# Shaping a minibinder against an archaeal MPN domain protein

## The starting design

The starting design was a helical minibinder of 92 residues, and its target was an MPN domain-containing protein from Archaea.

Target sequence: MHGTSLDDRFCRNRIGLQKIIISESQKKILADHAVNEKPNESCAILFGTIDGQKTKVKEIFLTKNIDESPVNFTISNEQLIKCYKTAEEREMEVVGIFHSHPNSEAYPSDTDKKFMDSNPVVWVIYSGISNDFKAYVLESNILEVLIET

Starting binder sequence: MSRARRRVRRQFQFFFSEFLQQSKKSKDKKRAEKLFKEALKLLDEAIEKPEHHPSTLIFLFNIVFTQNENKSPEDLVKAIKKVFKEILELNR

A model of the two together, with the target as the first chain:
């Protein structure tokens, strides 16, 4: 029966076995950023490490949404270059991206899904309505990623 | 060829083919091909360095790509070139 076990490496980022660890202090930083940027979407890049099915956020790179829009975000090229430099200097990788929905639930919009389809990192969304965090990855379908604290 | 590089190349080729469907002039097609080859070469150079984290480079390429996909091929390639040339200089 050895052939019935799945190789978890091939199933990485698929079923709800994925976890992203975000501390209470990190959640507060992200929520405060979302509130401070209202009525616009806020955004941030999440640095850390990936160990199998477990992603640990070690550092938050707060970004400015240059769209200044309640429904879209854009991160400038200058900020993306700084993000890369920070990741290399600290020997971390980008493990996720954060944005907020000031006026909707923490679920990906159609626009969000386009970004997710191209970007196989964990997407963390904060809802200004629910004051709640959800995390997702898009493979064939939207898959929820468990947020652990 | 690394798996990460191959995936990014496939994404770029897919975007390029969609752009070609919108372009009706053969001059625009040849020009777009040249521009996209230049962008892919910069990505390939960045990925081949042993210090790099391919997942981070893929992330940056995909963000720049998605944020500029509704612009002209020239503007898209310009954005990619600006980011990746600076990244290559940082990794010296």
């Amino acid at each position: 029966m050895h052939g019935t076990s799945l190789d978890d490496r091939f199933c990485r980022n698929r079923i709800g076995l994925q976890k992203i660890i975000i501390s209470e202090s990190q959640k507060k930083i992200l929520a405060d950023h979302a509130v401070n940027e209202k009525p616009n979407e806020s955004c941030a890049i999440l640095f850390g490490t990936i160990d199998g099915q477990k992603t640990k956020v070690k550092e938050i790179f707060l970004t400015k949404n240059i769209d200044e829009s309640p429904v879209n975000f854009t991160i400038s090229n200058e900020q993306l270059i700084k993000c890369y430099k920070t990741a290399e200097e600290r020997e971390m990788e980008v493990v996720g991206i954060f944005h907020s929905h000031p006026n909707s639930e923490a679920y990906p919009s159609d626009t969000d899904k386009k970004f997710m389809d191209s970007n196989p990192v964990v997407w963390v969304i904060y809802s200004g309505i629910s004051n709640d965090f959800k995390a997702y990855v898009l493979e064939s379908n939207i898959l929820e990623v468990l947020i652990e604290t | 060829m690394s798996r990460a590089r191959r995936r990014v190349r496939r994404q770029f080729q897919f975007f390029f083919s969609e752009f070609l469907q919108q372009s009706k002039k053969s001059k625009d097609k040849k020009r777009a091909e040249k521009l996209f080859k230049e962008a892919l070469k910069l990505l390939d150079e960045a990925i081949e360095k042993p210090e790099h984290h391919p997942s981070t480079l893929i992330f940056l390429f995909n963000i720049v790509f998605t944020q500029n996909e509704n612009k002209s091929p020239e503007d898209l390639v310009k954005a990619i070139k600006k980011v990746f040339k600076e990244i290559l200089e940082l990794n010296r």

Binder helix 3 lay across a largely hydrophobic patch, with Phe59 against target Ile45, Val94 and Ile97, and Leu60 against target Leu80 and Tyr84. Farther along, binder Gln67 reached target Thr74, Ile75 and Phe115. Binder helix 4 ran beside the target helix bearing Asn77, Ile81 and Lys85.

All structures and binding effects described here were computed, not measured. Each variant was compared with the baseline, the best design up to that point, and substitutions always refer to the binder.

## Helices 3 and 4

The variant combining L60A in helix 3 with E86P in helix 4 ranked lower than the starting design. Where leucine had covered target Leu80 and Tyr84, alanine only grazed Leu80, and binder Ile63 lost contact with target Asn119. Proline still met target Ile81, but it lacks the amide hydrogen that a helix normally uses for hydrogen bonding. Either lost packing or helix strain could have been responsible.

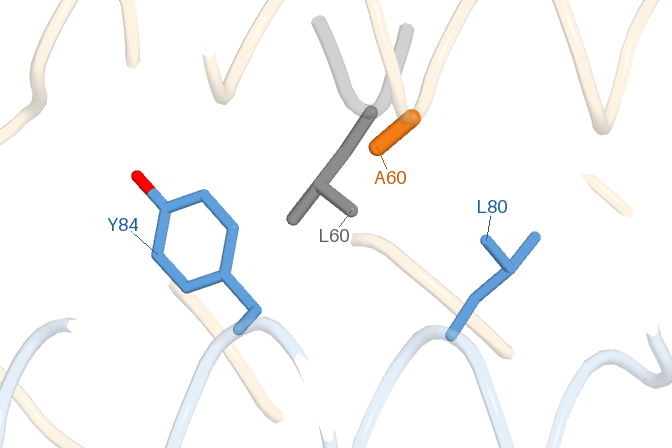
L60A near target Leu80 and Tyr84, with the old side chain in gray, the new one in orange and target residues in blue. These views use one predicted model apiece and draw its polar contacts as dashes; the text goes by what most predictions agree on, which may be fewer bonds.

V83R, in helix 4, was predicted to be severely damaging. Valine had rested against target Asn77, whereas with arginine the complex could not be modelled reliably. A long, charged side chain may not have fitted where the two helices met.

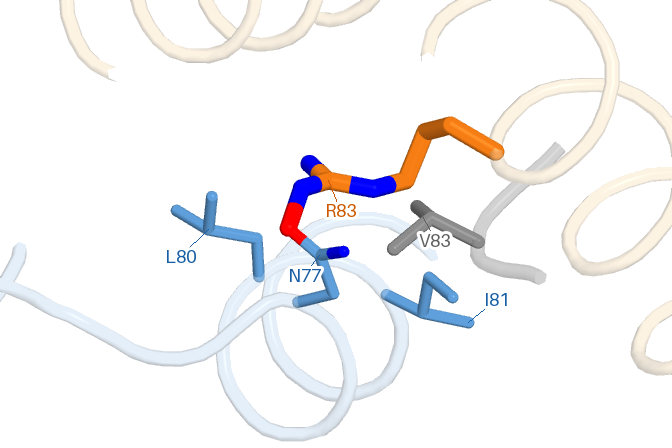
V83R beside target Asn77, Leu80 and Ile81.

Pairing Q67N in helix 3 with L90A in helix 4 gave a much lower rank, again without a dependable binding arrangement. Gln67 had packed against target Thr74 and Phe115 and hydrogen-bonded to the backbone of Ile75, while binder Leu90 had touched target Lys85. Asparagine, one methylene shorter than glutamine, may have fallen short of that backbone, although the alanine could also have contributed.

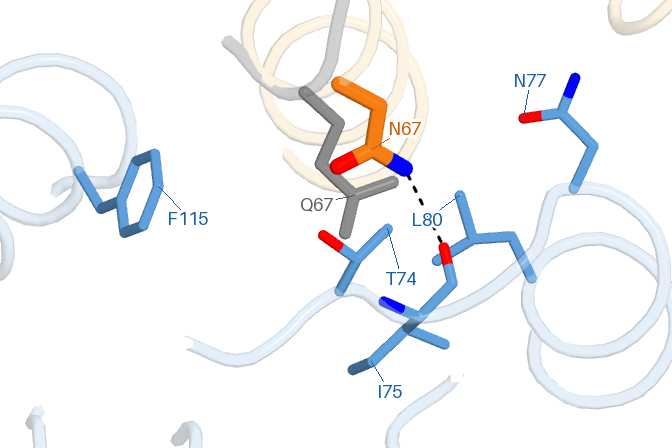
Q67N among target Thr74, Ile75, Asn77, Leu80 and Phe115.

## Around target Tyr84 and Glu88

E51W, in the loop before helix 3, together with L90K was predicted to be tolerated, with little change in rank. Glutamate had scarcely reached target Glu88, whereas tryptophan lay against both Tyr84 and Glu88. Lysine kept the contact with target Lys85. Binder His52, meanwhile, exchanged its hydrogen bond to target Tyr84 for bonds to Glu88, so gains and losses may have cancelled.

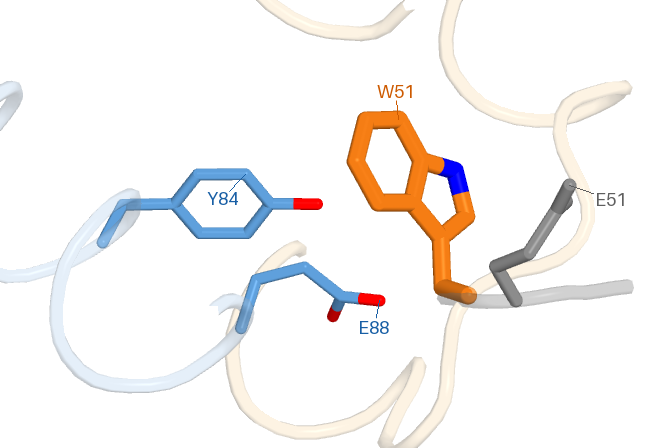
E51W next to target Tyr84 and Glu88.

With T56N, early in helix 3, the modelled interaction got stronger. Threonine had simply packed against target Tyr84. Asparagine kept that contact and added hydrogen bonds to target Glu88 and the backbone of Met92 and Val94. Its amide can both donate and accept hydrogen bonds, which probably suited these polar groups bordering the hydrophobic patch. This variant became the baseline.

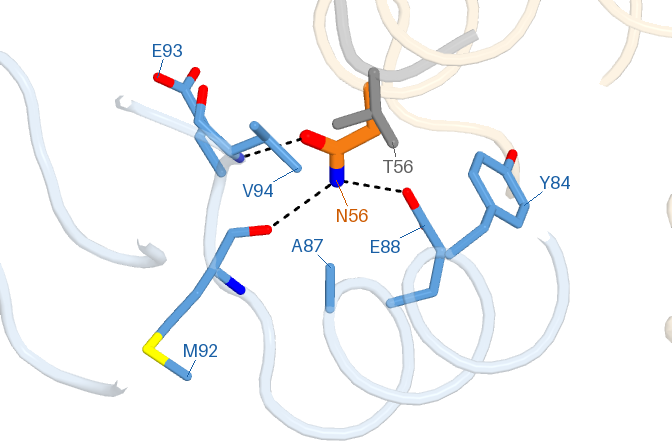
T56N with target Tyr84, Ala87, Glu88, Met92, Glu93 and Val94.

## Around target Ser118

Q11R, in helix 1, left the rank essentially unchanged. Glutamine had made no persistent contact, while the longer arginine hydrogen-bonded to target Ser118, and binder Thr66 gained packing against target Lys114. A hydrogen bond at an exposed edge competes with water, which may explain the small return. The substitution was not kept at this stage.

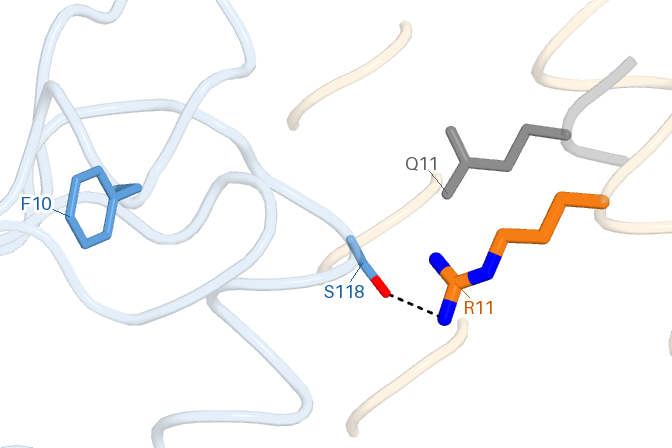
Q11R with target Phe10 and Ser118.

N62G in helix 3, combined with N91H in helix 4, was predicted to be advantageous. Asn62 had packed against target Ser118 and bonded to its backbone; glycine bonded to Ser118 through its own backbone. Binder Phe15, Phe59 and Ile63 gained contacts with target Asp117, Cys83 and Phe115, respectively, although binder Val83 lost target Ile81. In this comparison, neither residue at position 91 held a steady contact. Removing a side chain may have let helix 3 settle closer, but neither substitution was tested alone. Both entered the baseline.

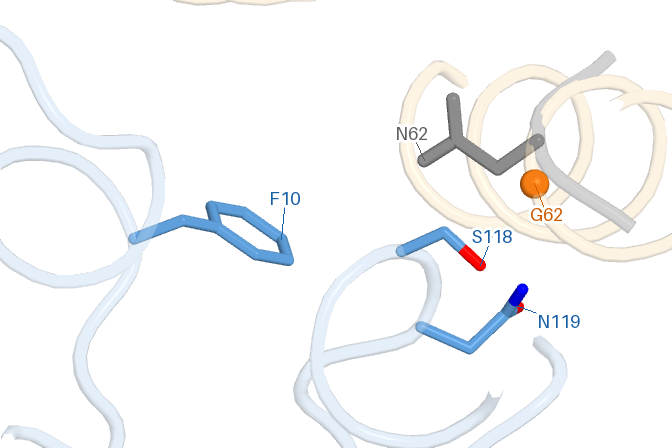
N62G near target Phe10, Ser118 and Asn119.

## The first turns of helix 3 and the adjoining loop

Predicted affinity was lower when S55N and F59Y were introduced together. Asparagine preserved the serine's hydrogen bond to target Glu93, but not its packing. Phe59 had been nested among target Ile45, Leu80, Cys83, Val94 and Ile97. Tyrosine bonded to the Leu80 backbone but lost Ile97, and binder Ile63 shifted from target Phe115 and Asn119 toward Ile97. A hydroxyl may have been awkward in this nonpolar pocket, though its effect could not be separated from that of S55N.

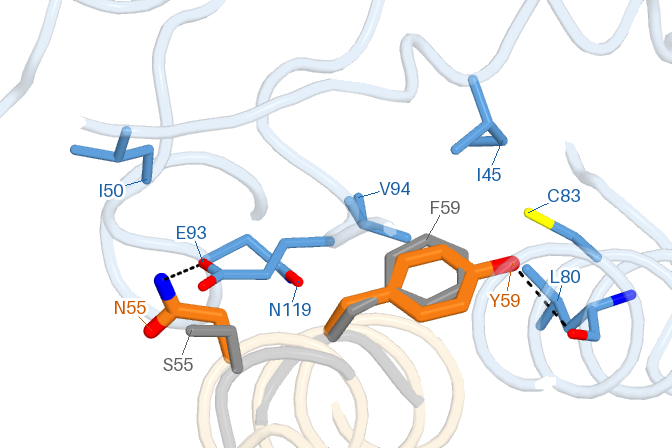
F59Y and S55N with target Ile45, Ile50, Leu80, Cys83, Glu93, Val94 and Asn119.

F59L alone ranked far lower. Of the ring's former partners, leucine kept only target Val94, touching Asn119 and Val121 instead of the rest. The bond from binder Gly62 to target Ser118 also disappeared. Hydrophobicity was apparently not enough, and the pocket seemed to need the size and shape of a phenyl ring.

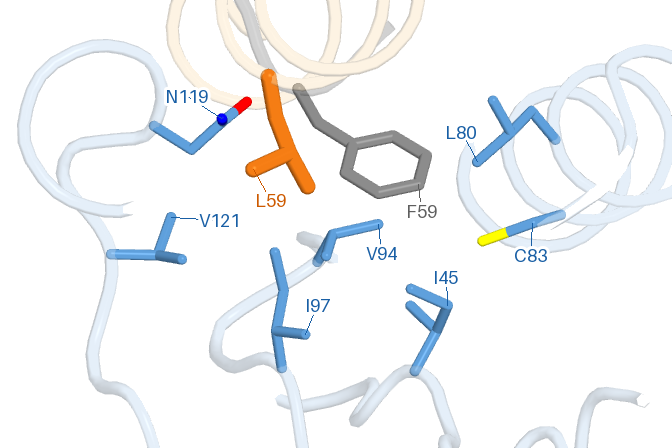
F59L among target Ile45, Leu80, Cys83, Val94, Ile97, Asn119 and Val121.

The loop substitution H53T made no appreciable difference to predicted affinity. Like histidine, threonine packed against target Glu93 and bonded to Glu88 through its backbone. Its hydroxyl added a bond to Glu88, perhaps too exposed to matter, and the baseline stood.

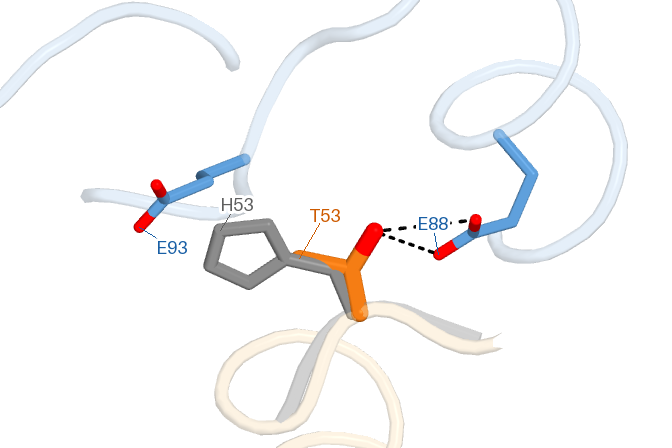
H53T beside target Glu88 and Glu93.

S55R with N56L weakened the modelled interaction. Arginine replaced the serine's hydrogen bond to target Glu93 with a salt bridge. Leucine packed against target Tyr84 and Ala87, but could not reproduce the asparagine's bonds to the Met92 and Val94 backbone. Binder His52 also lost its hold on target Tyr84. Given the T56N result, losing the amide was a plausible cause, although the arginine may have shared in it.

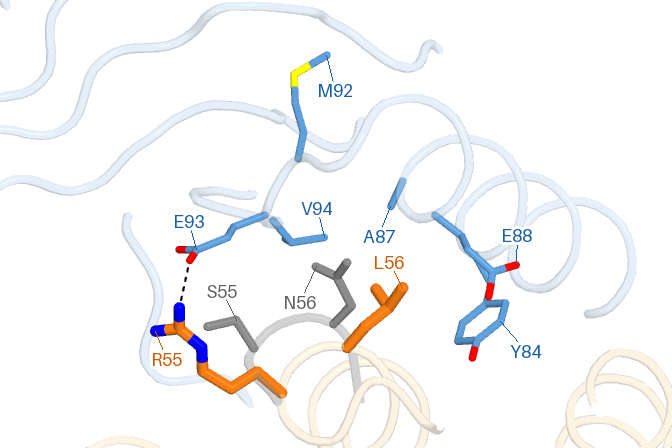
N56L and S55R with target Tyr84, Ala87, Glu88, Met92, Glu93 and Val94.

## The far end of helix 3 and its flanking helices

Q67H sharply lowered predicted affinity. Histidine retained the glutamine's packing against target Thr74 and Phe115 and its bond to the Ile75 backbone, so the local contacts did not explain the drop. Elsewhere, binder Phe15, Gly62 and Thr66 lost contacts with target Asp117, Ser118 and Lys114, respectively. The rigid ring may have nudged the binder away from that edge.

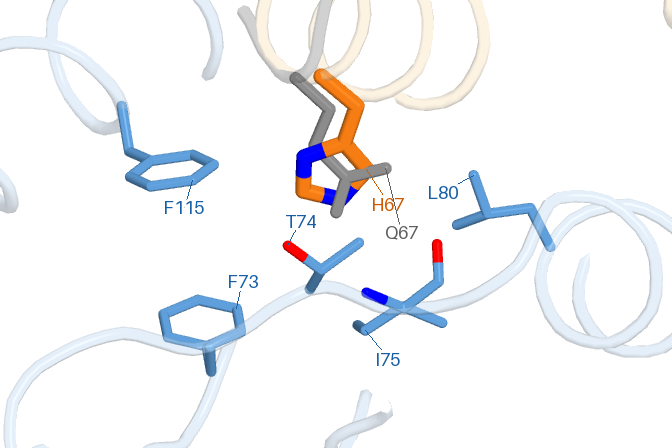
Q67H with target Phe73, Thr74, Ile75, Leu80 and Phe115.

F14N, in helix 1, ranked about level with the baseline and was not retained. Neither side chain touched the target consistently, which probably explains why so large a chemical change mattered so little.

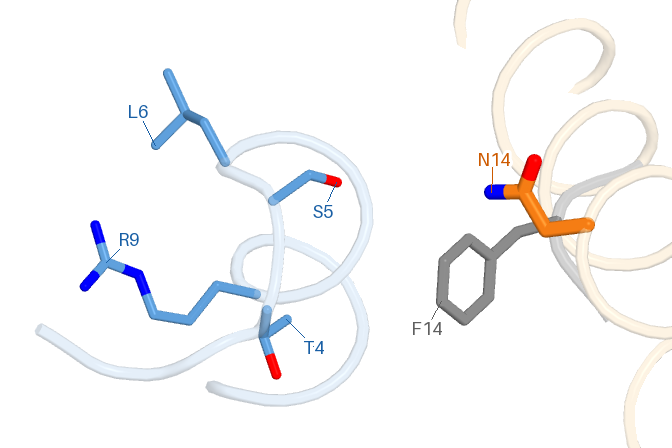
F14N near target Thr4, Ser5, Leu6 and Arg9.

Q11R, this time accompanied by L90I, ranked higher. Whereas Gln11 had only brushed target Ser118, arginine bonded to the backbone of Asp117 and Ser118 and packed against Pro120. Ile90 gave up the leucine's contact with target Lys85 and lightly touched Glu88. Because Q11R alone had been neutral on an earlier baseline, the gain could have come from L90I, from arginine in its new setting, or from both. The pair was carried forward.

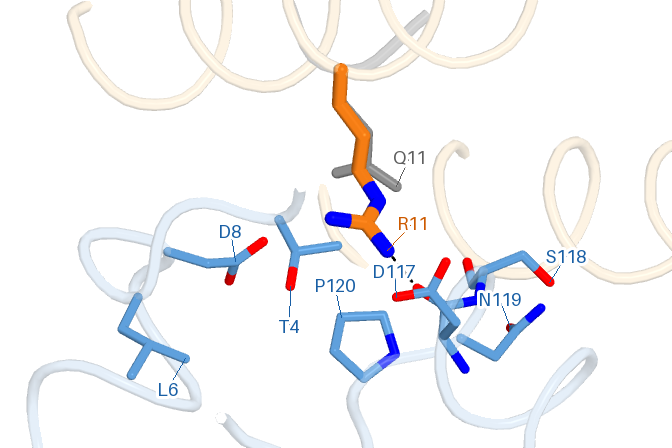
Q11R with target Thr4, Leu6, Asp8, Asp117, Ser118, Asn119 and Pro120.

I63M, in helix 3, was predicted to be tolerated, without improving on the baseline. Methionine met target Leu80, Phe115 and Asn119 just as isoleucine had, suggesting that either nonpolar shape could fill this space.

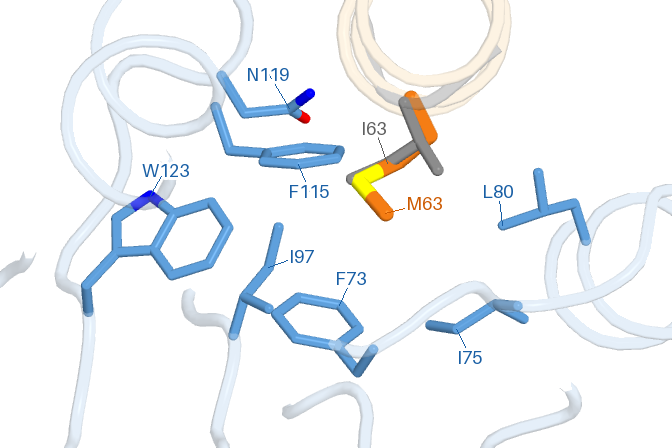
I63M among target Phe73, Ile75, Leu80, Ile97, Phe115, Asn119 and Trp123.

Shortening helix 3 side chains through L60V and T66S led to a lower rank. Valine still reached target Leu80 and Tyr84. Serine kept target Phe115 but lost the threonine's packing against Lys114 and its bond to Ser118. Bonds from binder Arg11 and Gly62 to target Ser118 went too. That edge appeared to have loosened, though either substitution might have been the cause.

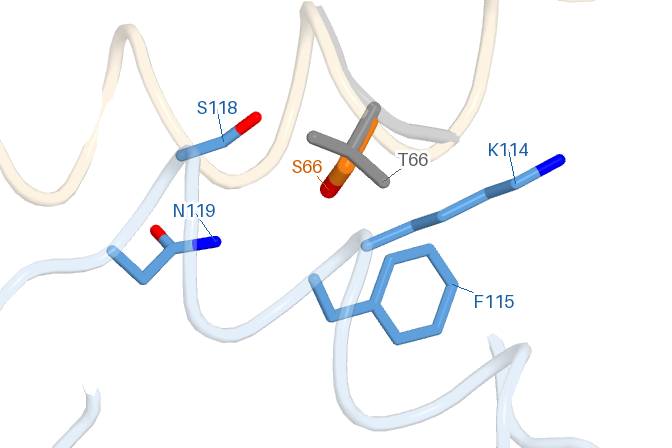
T66S beside target Lys114, Phe115, Ser118 and Asn119.

## The resulting design

The best design carried Q11R, T56N, N62G, L90I and N91H. It ranked far higher than the starting design, and its interface was predicted with confidence.

Final binder sequence: MSRARRRVRRRFQFFFSEFLQQSKKSKDKKRAEKLFKEALKLLDEAIEKPEHHPSNLIFLFGIVFTQNENKSPEDLVKAIKKVFKEILEIHR

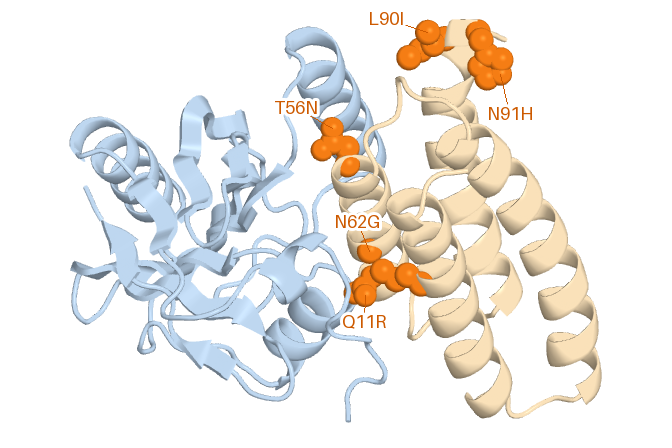
The final complex, with the target in pale blue, the binder in pale orange and side chains that differ from the start as orange spheres.

## What the target asks of a binder

The predictions favored a nonpolar centre on binder helix 3: phenylalanine at 59 in the pocket around target Ile45, Val94 and Ile97, leucine at 60 over target Leu80 and Tyr84, and isoleucine or methionine at 63. On either side, they favored amides that reached the target backbone, with binder Asn56 at target Met92 and Val94, and binder Gln67 at target Ile75. Binder Gly62, Thr66 and Arg11 were favored around target Ser118, although the support came from paired substitutions.

The clearest choices to avoid were leucine at binder position 59, histidine at 67 and arginine in place of the compact valine at 83. Variants that included tyrosine at 59, leucine at 56, shorter side chains at 60, 66 or 67, or proline at 86 also ranked lower, with the cause less certain. Extra contacts from loop positions 51 and 53 brought no clear predicted benefit, so the predictions favored filling the central pocket and satisfying nearby backbone groups over adding contacts along that rim.